The target is dTDP-4-dehydrorhamnose 3,5-epimerase from Candidatus Pelagibacterales.

Target sequence: MKIYKTKLKDLLIIKQKNNIDRRGSLREIFNKKVFGSNKFVFEYCTTSKKNALRGFHFQKKFQQAKYVSVLKGKILDVVVDLRKNSKTFGKCFKIILSDKNATSLFIPEGFGHAYYSFDKINIVYYKLSNYYKPKFEGGINVNDRHINIRWPKKNFTLSKKDRKLKSFTEFCKSQKSL

Starting minibinder: DPDDIIEFVKEMFSDFMDLDDDEDVDFDFAVYDDKDNSVDVSPDNSDEDGGKKYSREEIKARFQKALAEAEEKLKKRQ

Backbone model:
């Protein structure tokens, strides 16, 4: 298991070893020895169809670090730095994660997270540092012109809630940062 | 292994090239290992060109250039 740094402080890429034979594959997704003091207390997965897009999501209080892995399929994972006093505030990082490239993303607290789904079926697995608190959920519109993400297709599928998320400008006015 | 970061970026490049023709991604990619090795696909002079969109062919050329530069640096260390 290899760890790579990015231009965004504490945002880490975790490359796993895919052990492949005629039966399929095996890989270690999580190793506490690698993550040190990070404590994950909550896990879930999503199943997303082709062209589904989720995000940008964050939790305003009881913030969540997220360890994001693709169990099956392929996604474009996009994060935006919303941390207080960050030198890279408002900057984004984009990466293709898949079961084939056996790559996971560790997202620190204070990021907005979104992903676009390439395959017919995409199963995304999460380990999180805090429990889900719906009262404190928030987000930023994925079509925001300041963040300005070029998504793989323009006609992606969003939930009703995600279509109504605030702009980056509105986030900054109402909350300033995370 | 000093070649691990190059193989990782080659895999990312392969994933980018396997995208369908109608799948459009604006991609600036920089990664750093624990041995002071890096591969950076972003613009050469700065990271301030944040509004500019690159064509798929321009992104491909950046991947190839970044990989060639990283491979050359590794030869010099050996």
């Amino acid at each position: 298991m290899k760890i790579y740094k990015t231009k965004l402080k504490d945002l880490l890429i975790i490359k796993q070893k895919n052990n492949i034979d005629r039966r399929g594959s095996l890989r270690e997704i999580f190793n506490k020895k690698v993550f040190g003091s990070n404590k994950f207390v909550f896990e879930y997965c999503t199943t997303s169809k082709k062209n589904a897009l989720r995000g940008f999501h964050f939790q305003k209080k009881f913030q969540q670090a997220k360890y994001v892995s693709v169990l099956k399929g392929k996604i474009l994972d996009v994060v935006v730095d919303l941390r207080k006093n960050s030198k890279t505030f408002g900057k984004c990082f984009k990466i293709i994660l898949s079961d084939k490239n056996a790559t996971s993303l560790f997202i620190p607290e204070g990021f907005g997270h979104a992903y676009y789904s390439f395959d017919k079926i995409n199963i995304v697995y999460y380990k999180l540092s805090n429990y889900y608190k719906p009262k404190f959920e928030g987000g930023i519109n994925v079509n925001d012109r300041h963040i300005n993400i070029r998504w793989p297709k323009k006609n992606f599928t969003l939930s009703k809630k995600d279509r109504k998320l605030k702009s980056f400008t509105e986030f900054c006015k109402s909350q300033k940062s995370l | 292994d000093p070649d691990d970061i190059i193989e990782f970026v080659k895999e990312m490049f392969s994933d980018f090239m396997d995208l369908d023709d109608d799948e459009d991604v604006d991609f600036d990619f920089a990664v750093y290992d624990d041995k002071d090795n890096s591969v950076d696909v972003s613009p050469d002079n700065s990271d301030e060109d944040g509004g500019k969109k690159y064509s798929r062919e321009e992104i491909k050329a950046r991947f190839q250039k970044a990989l060639a530069e990283a491979e050359e640096k590794l030869k010099k260390r050996q």

Every structure and outcome here was computed, and none was measured.

The first variant gave the binder valine in place of Ile5, aspartate in place of Ala30 and glutamate in place of Tyr32. Predicted affinity decreased sharply. Ile5, in the binder's first helix, had rested on target Tyr4. In its first strand, Ala30 had touched target Lys7, while Tyr32 lay along target Lys5, Thr6 and Lys7, with a backbone hydrogen bond to Lys5. The variant had no reliable pose, so the starting design remained the running best.

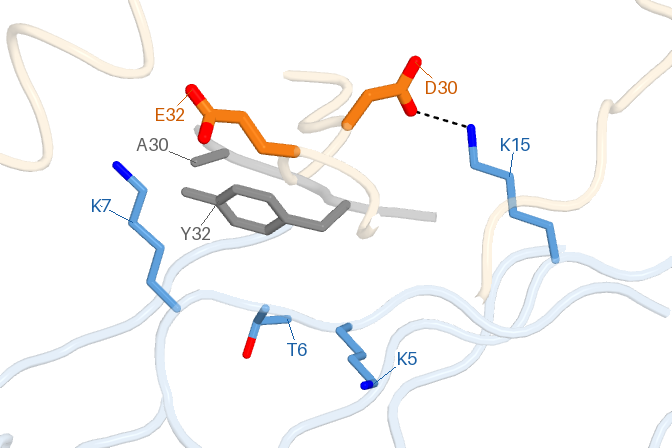
Glutamate for Tyr32 and aspartate for Ala30 near target Lys5, Thr6 and Lys7, with old side chains gray, new ones orange and target residues blue. Only one of the repeated predictions is pictured each time, with dashes for its possible hydrogen bonds; the text goes by what most predictions agree on, which may be fewer bonds.

With tyrosine in place of Phe29, asparagine in place of Asp33 and phenylalanine in place of Asp40, computed binding went far down. The first two positions had contacted target Ile95 and Tyr4. Asp40, in the binder's second strand, had formed a salt bridge with target Lys7, which phenylalanine cannot do. No dependable complex emerged to show which edit mattered.

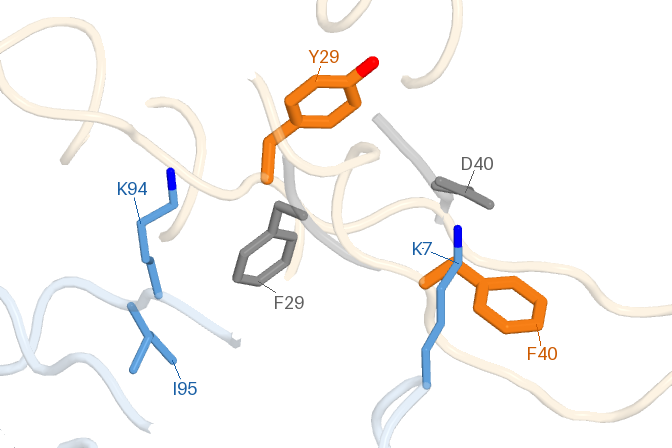
Tyrosine for Phe29 and phenylalanine for Asp40, overlaid on the earlier pose near target Lys7, Lys94 and Ile95.

Leucine in place of Met12, tryptophan in place of Glu23 and aspartate in place of Ser42 ranked much lower. Leucine kept methionine's contact with target Ile95, but the binder shifted. Loop position 23 left target Phe118 for Leu76, Trp151 and Pro152, and position 42 lost its hydrogen bond to target Lys7. The bulky tryptophan may have gained its contacts at the expense of others.

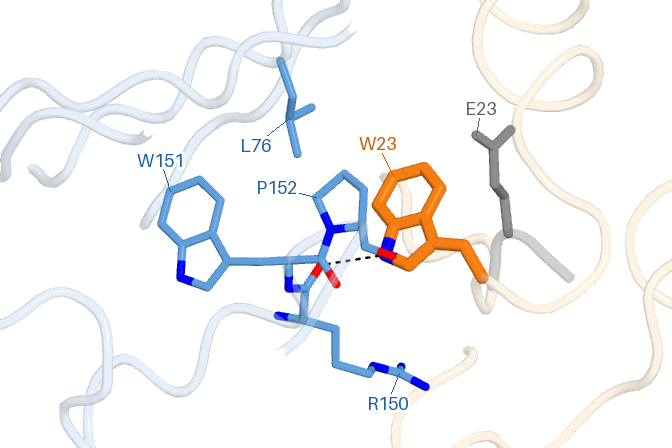
Tryptophan for Glu23 near target Leu76, Arg150, Trp151 and Pro152, with the old binder overlaid on the new pose.

Next came leucine in place of Phe8, glutamine in place of Met12 and asparagine in place of Asp24. Predicted affinity increased, and this became the running best. Leu8 kept target Tyr4 and Ile13 but no longer reached Lys15 or Thr103. Gln12 still lay against target Ile95 and added a hydrogen bond to the backbone of Ile96. In the loop, Asn24 exchanged a salt bridge with target Arg150 for hydrogen bonds to that residue and the Trp151 backbone, while keeping its backbone bond to Pro152. Amides can donate hydrogen bonds to exposed backbone, which may explain the gain, though no edit was tested alone.

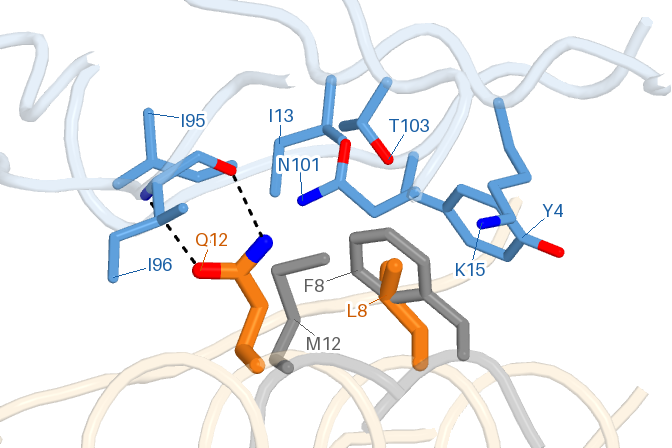
Leucine for Phe8 and glutamine for Met12 near target Tyr4, Ile13, Ile95 and Ile96.

The calculation strongly disfavored tryptophan in place of Leu8, tyrosine in place of Glu11 and histidine in place of Ala30. Glu11 had paired with target Lys15, an attraction unavailable to tyrosine. The larger rings might also have crowded target Tyr4, Ile13 and Lys7, but the pose was too uncertain to tell.

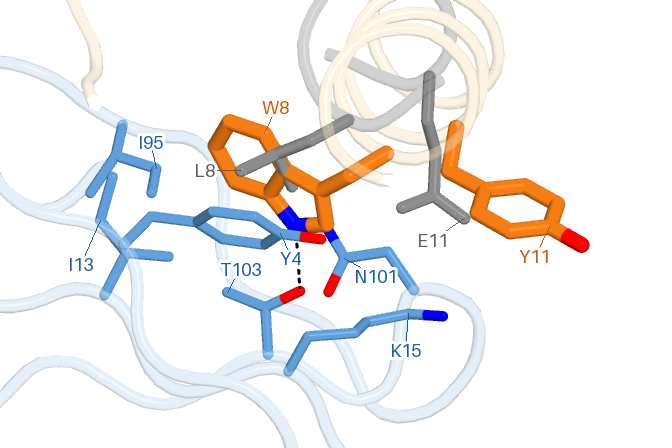
Tryptophan for Leu8 and tyrosine for Glu11 near target Tyr4, Ile13, Lys15 and Asn101.

A variant with tyrosine in place of Glu23, isoleucine in place of Val31 and glutamine in place of Tyr32 ranked lower. Tyr23 added target Tyr116 to its neighbors, but Ile31 lost valine's contact with target Tyr4. Gln32 retained the backbone bond to target Lys5 without tyrosine's packing along Lys5 to Lys7. A looser fit along this strand plausibly outweighed the extra loop contact.

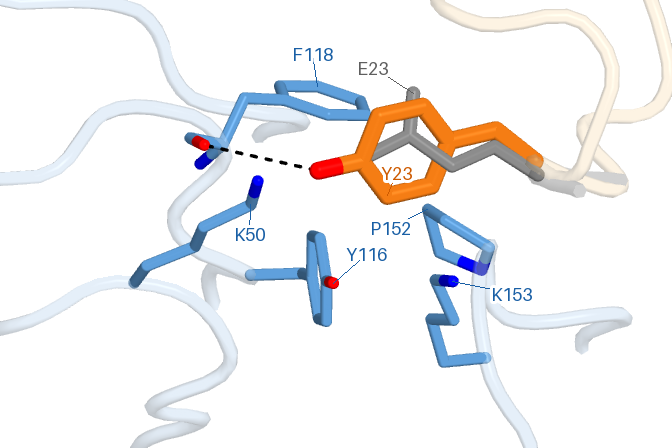
Tyrosine for Glu23 near target Tyr116, Phe118, Pro152 and Lys153.

Computed binding went down steeply with isoleucine in place of Phe16, asparagine in place of Asp36 and tryptophan in place of Asp40. From the helix, Phe16 had covered target Leu76 and Ile96, whereas the shorter isoleucine only grazed Ile96. Position 36 lost a marginal contact, the salt bridge from position 40 to target Lys7 disappeared, and the binder moved. Both the hydrophobic cover and the charge pair may have helped hold it in place.

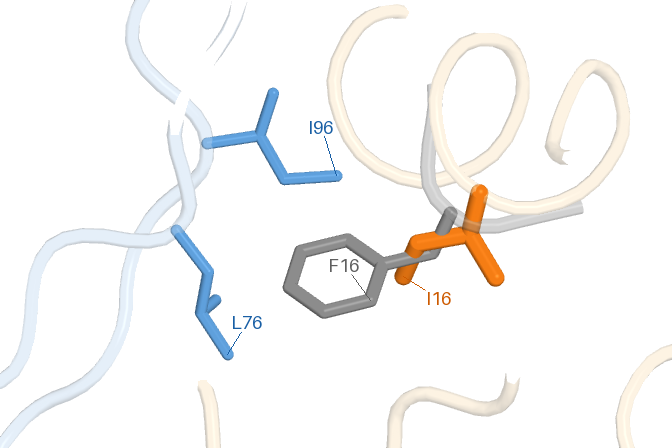
Isoleucine for Phe16 beside target Leu76 and Ile96.

Aspartate in place of Ala30, aspartate in place of Asn45 and arginine in place of Lys53 brought a large decrease in predicted affinity. Asn45 had no stable partner, and arginine preserved the positive charge that Lys53 had held near target Arg150. No trustworthy pose was found, as in the earlier variant with Asp30, so the neighboring target Lys7 did not guarantee that an acid would fit.

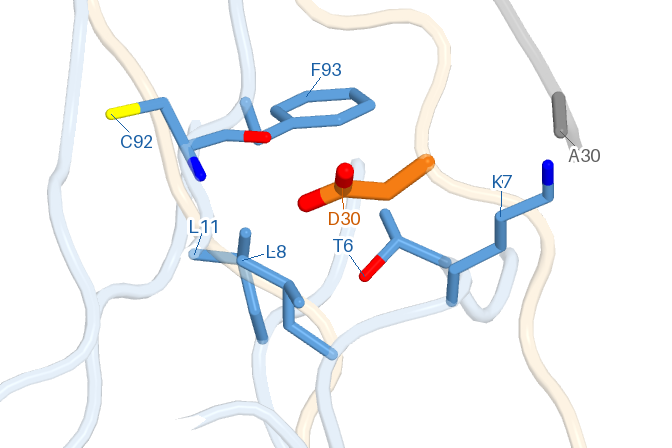
Aspartate for Ala30, overlaid on the earlier pose near target Thr6, Lys7 and Phe93.

The variant carrying glutamate in place of Gln12, leucine in place of Asp22 and serine in place of Asp40 was heavily disfavored by the calculation. Its placement was unresolved, but chemistry suggests why it suffered. Glutamate lacks the amide donor that could bond to the target Ile96 backbone, and the other edits removed the acids paired with target Lys153 and Lys7.

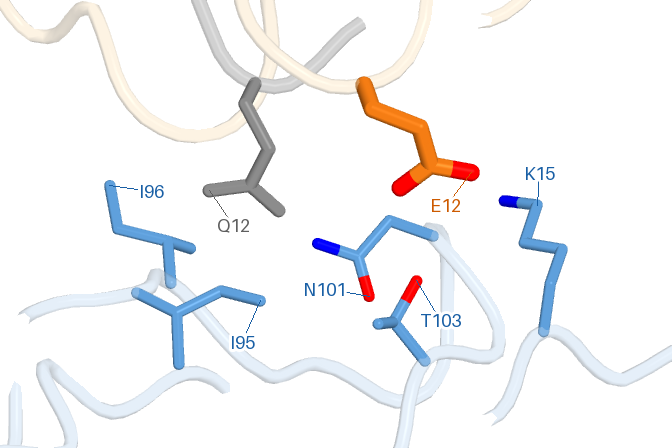
Glutamate for Gln12, overlaid on the earlier pose near target Ile95, Ile96 and Asn101.

With arginine in place of Glu11, isoleucine in place of Leu19 and tyrosine in place of Asp36, the design ranked far lower. Ile19 kept target Phe118 and added Pro152, while Tyr36 found no lasting partner. Arg11 lost the salt bridge to target Lys15 and merely brushed Lys100 and Asn101. Reversing a charge beside these lysines seems the likeliest cost.

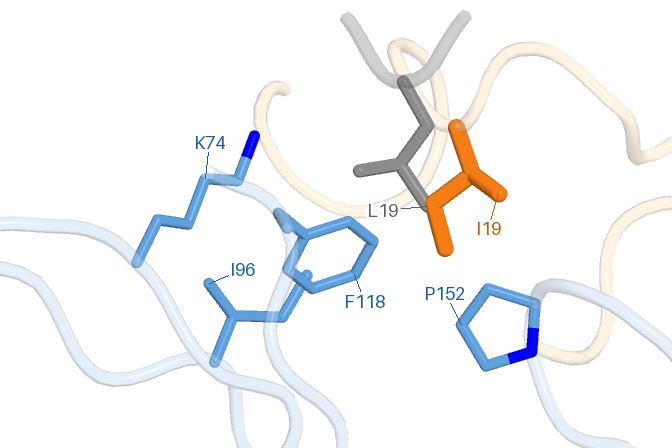
Isoleucine for Leu19 near target Ile96, Phe118 and Pro152.

Serine in place of Asp4, glutamate in place of Ala30 and tryptophan in place of Tyr32 made computed binding go down. Ser4 traded a salt bridge with target Lys2 for hydrogen bonds to Lys2 and Tyr4. Glu30 formed a salt bridge with target Lys7, and Trp32 preserved tyrosine's contacts. Elsewhere, binder Asn24 lost part of its hold on target Trp151 and Pro152. These mixed changes do not clearly explain the decline.

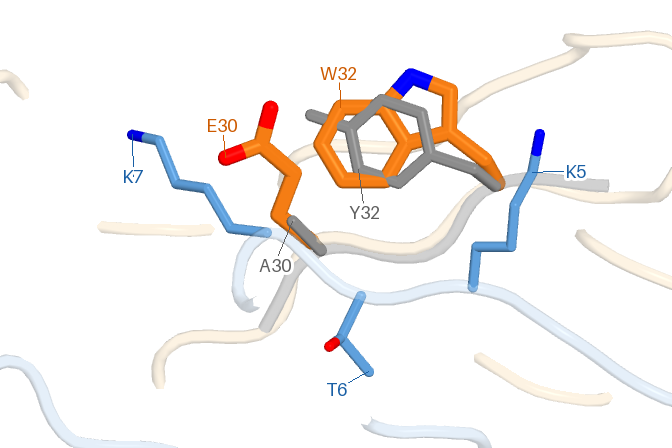
Tryptophan for Tyr32 and glutamate for Ala30 along target Lys5, Thr6 and Lys7.

Predicted affinity decreased greatly with proline in place of Asn24, glutamate in place of Tyr32 and asparagine in place of Asp40. Proline has neither a backbone NH nor a side-chain amide, so it could not reproduce the hydrogen-bond network with target Arg150 to Pro152. The ring and the charge facing target Lys7 were removed too, and no credible pose remained to separate these effects.

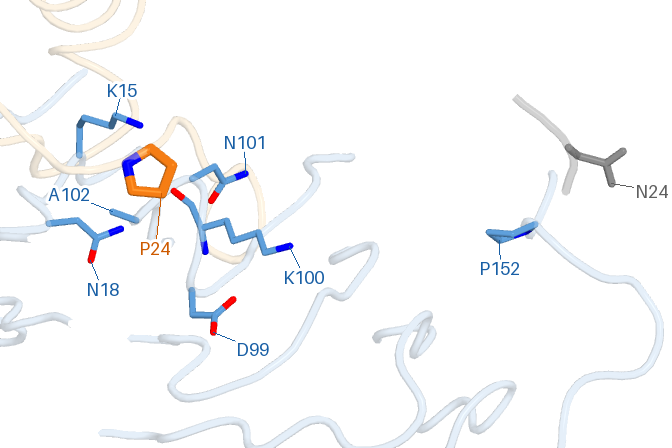
Proline for Asn24, overlaid on the earlier pose, with target residues including Lys15, Asn101 and Pro152.

Leucine in place of Gln12, aspartate in place of Glu23 and tyrosine in place of Val31 ranked far below the running best. Leucine could not supply the side-chain bond to target Ile96. Aspartate shortened the reach toward target Phe118, and tyrosine added bulk beside target Tyr4. Any of these could have contributed, since the complex was not modelled with confidence.

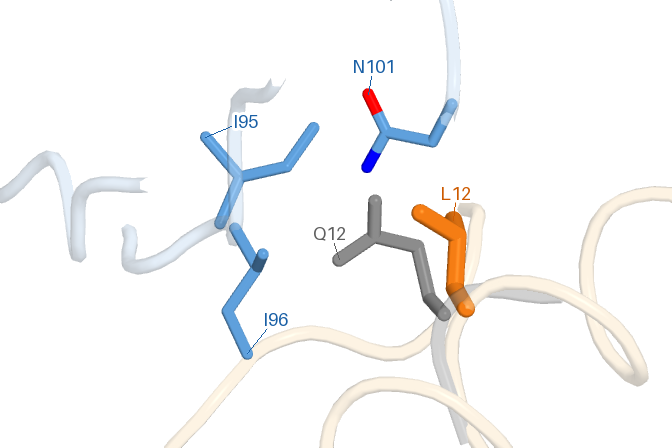
Leucine for Gln12, overlaid on the earlier pose near target Ile95, Ile96 and Asn101.

Another variant had tryptophan in place of Gln12, tyrosine in place of Glu23 and methionine in place of Asp49. Computed binding went down markedly. Tyr23 kept glutamate's neighbors, and position 49 stayed out of steady contact. Trp12 reached target Ile13 as well as Ile95 but lost the bond to Ile96, while binder Phe16 came away from target Leu76 and Ile96. Extra bulk at position 12 may have disturbed the seating of the helix.

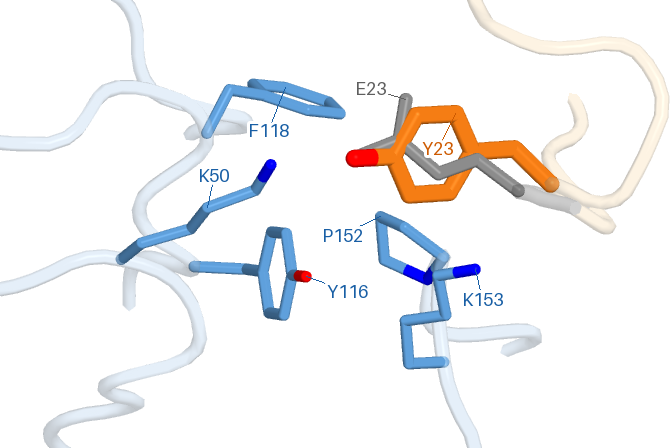
Tyrosine for Glu23 beside target Phe118, Pro152 and Lys153.

Glutamine in place of Tyr32, aspartate in place of Ser42 and threonine in place of Asp49 were strongly disfavored by the calculation, which could not place the binder reliably. Ser42 had only skimmed target Lys7, and Asp49 had no regular partner. Losing the ring along target Lys5 to Lys7 was therefore a reasonable suspect, although Asp42 had also appeared in an earlier large decline.

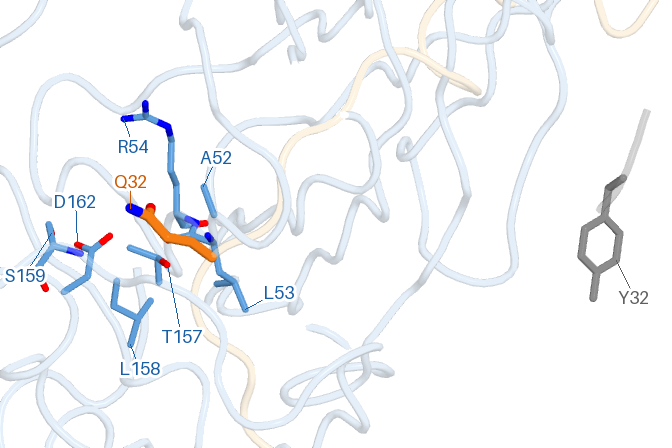
Glutamine for Tyr32, overlaid on the earlier pose, with target residues including Ala52, Leu53, Arg54 and Leu158.

With valine in place of Ile5, tryptophan in place of Phe16 and asparagine in place of Ala30, predicted affinity increased, and these edits joined the running best. Val5 still touched target Tyr4, and Trp16 covered target Leu76 and Ile96 as phenylalanine had. Asn30 kept the contact with target Lys7, added a hydrogen bond to its backbone and reached Phe93. Binder Asp36 also gained a salt bridge with target Lys5. A neutral amide again appeared to suit exposed backbone, though the credit belongs to the combination.

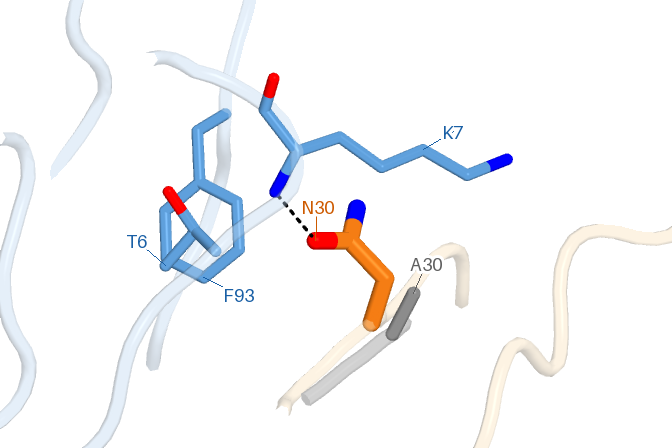
Asparagine for Ala30 near target Thr6, Lys7 and Phe93.

Aspartate in place of Asn30, alanine in place of Asp34 and threonine in place of Ser55 ranked much lower and gave no convincing pose. Asp34 had made only slight contact with target Lys5, and Ser55 had no consistent partner. Suspicion thus fell on position 30, where aspartate matches asparagine in size but cannot donate a side-chain hydrogen bond to the target Lys7 backbone.

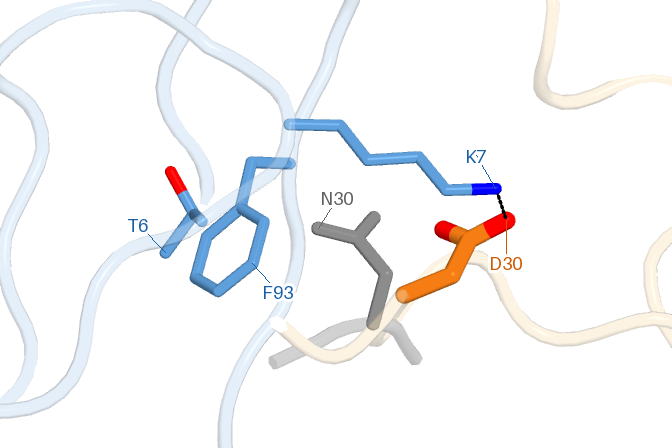
Aspartate for Asn30 near target Thr6, Lys7 and Phe93.

The best design overall, ranking higher than the start with a confidently predicted interface, carried Val5, Leu8, Gln12, Trp16, Asn24 and Asn30.

Its sequence: DPDDVIELVKEQFSDWMDLDDDENVDFDFNVYDDKDNSVDVSPDNSDEDGGKKYSREEIKARFQKALAEAEEKLKKRQ

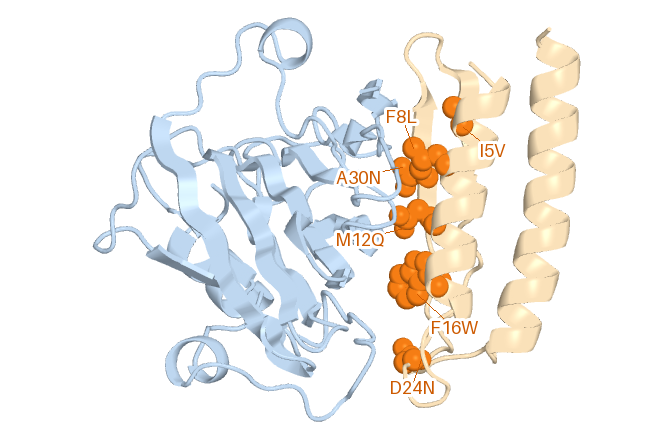
The whole final complex, with the target pale blue, the binder pale orange and side chains that differ from the start as orange spheres.

For this target, the predictions favor neutral amides at binder positions 12, 24 and 30, bonding to the target backbone at Ile96, around Arg150 to Pro152, and at Lys7. They favor modest aliphatic side chains at 5, 8 and 31 against target Tyr4, an aromatic at 16 over target Leu76 and Ile96, and tyrosine at 32 along target Lys5 to Lys7. Acids at binder positions 4, 11, 22 and 40 complement target Lys2, Lys15, Lys153 and Lys7.

The predictions argue against removing those acids, or placing an acid at 12 or 30, an aromatic at 23, proline at 24, or glutamate or glutamine at 32. Because the edits always came in groups, each preference is an inference, best supported where it recurred across variants.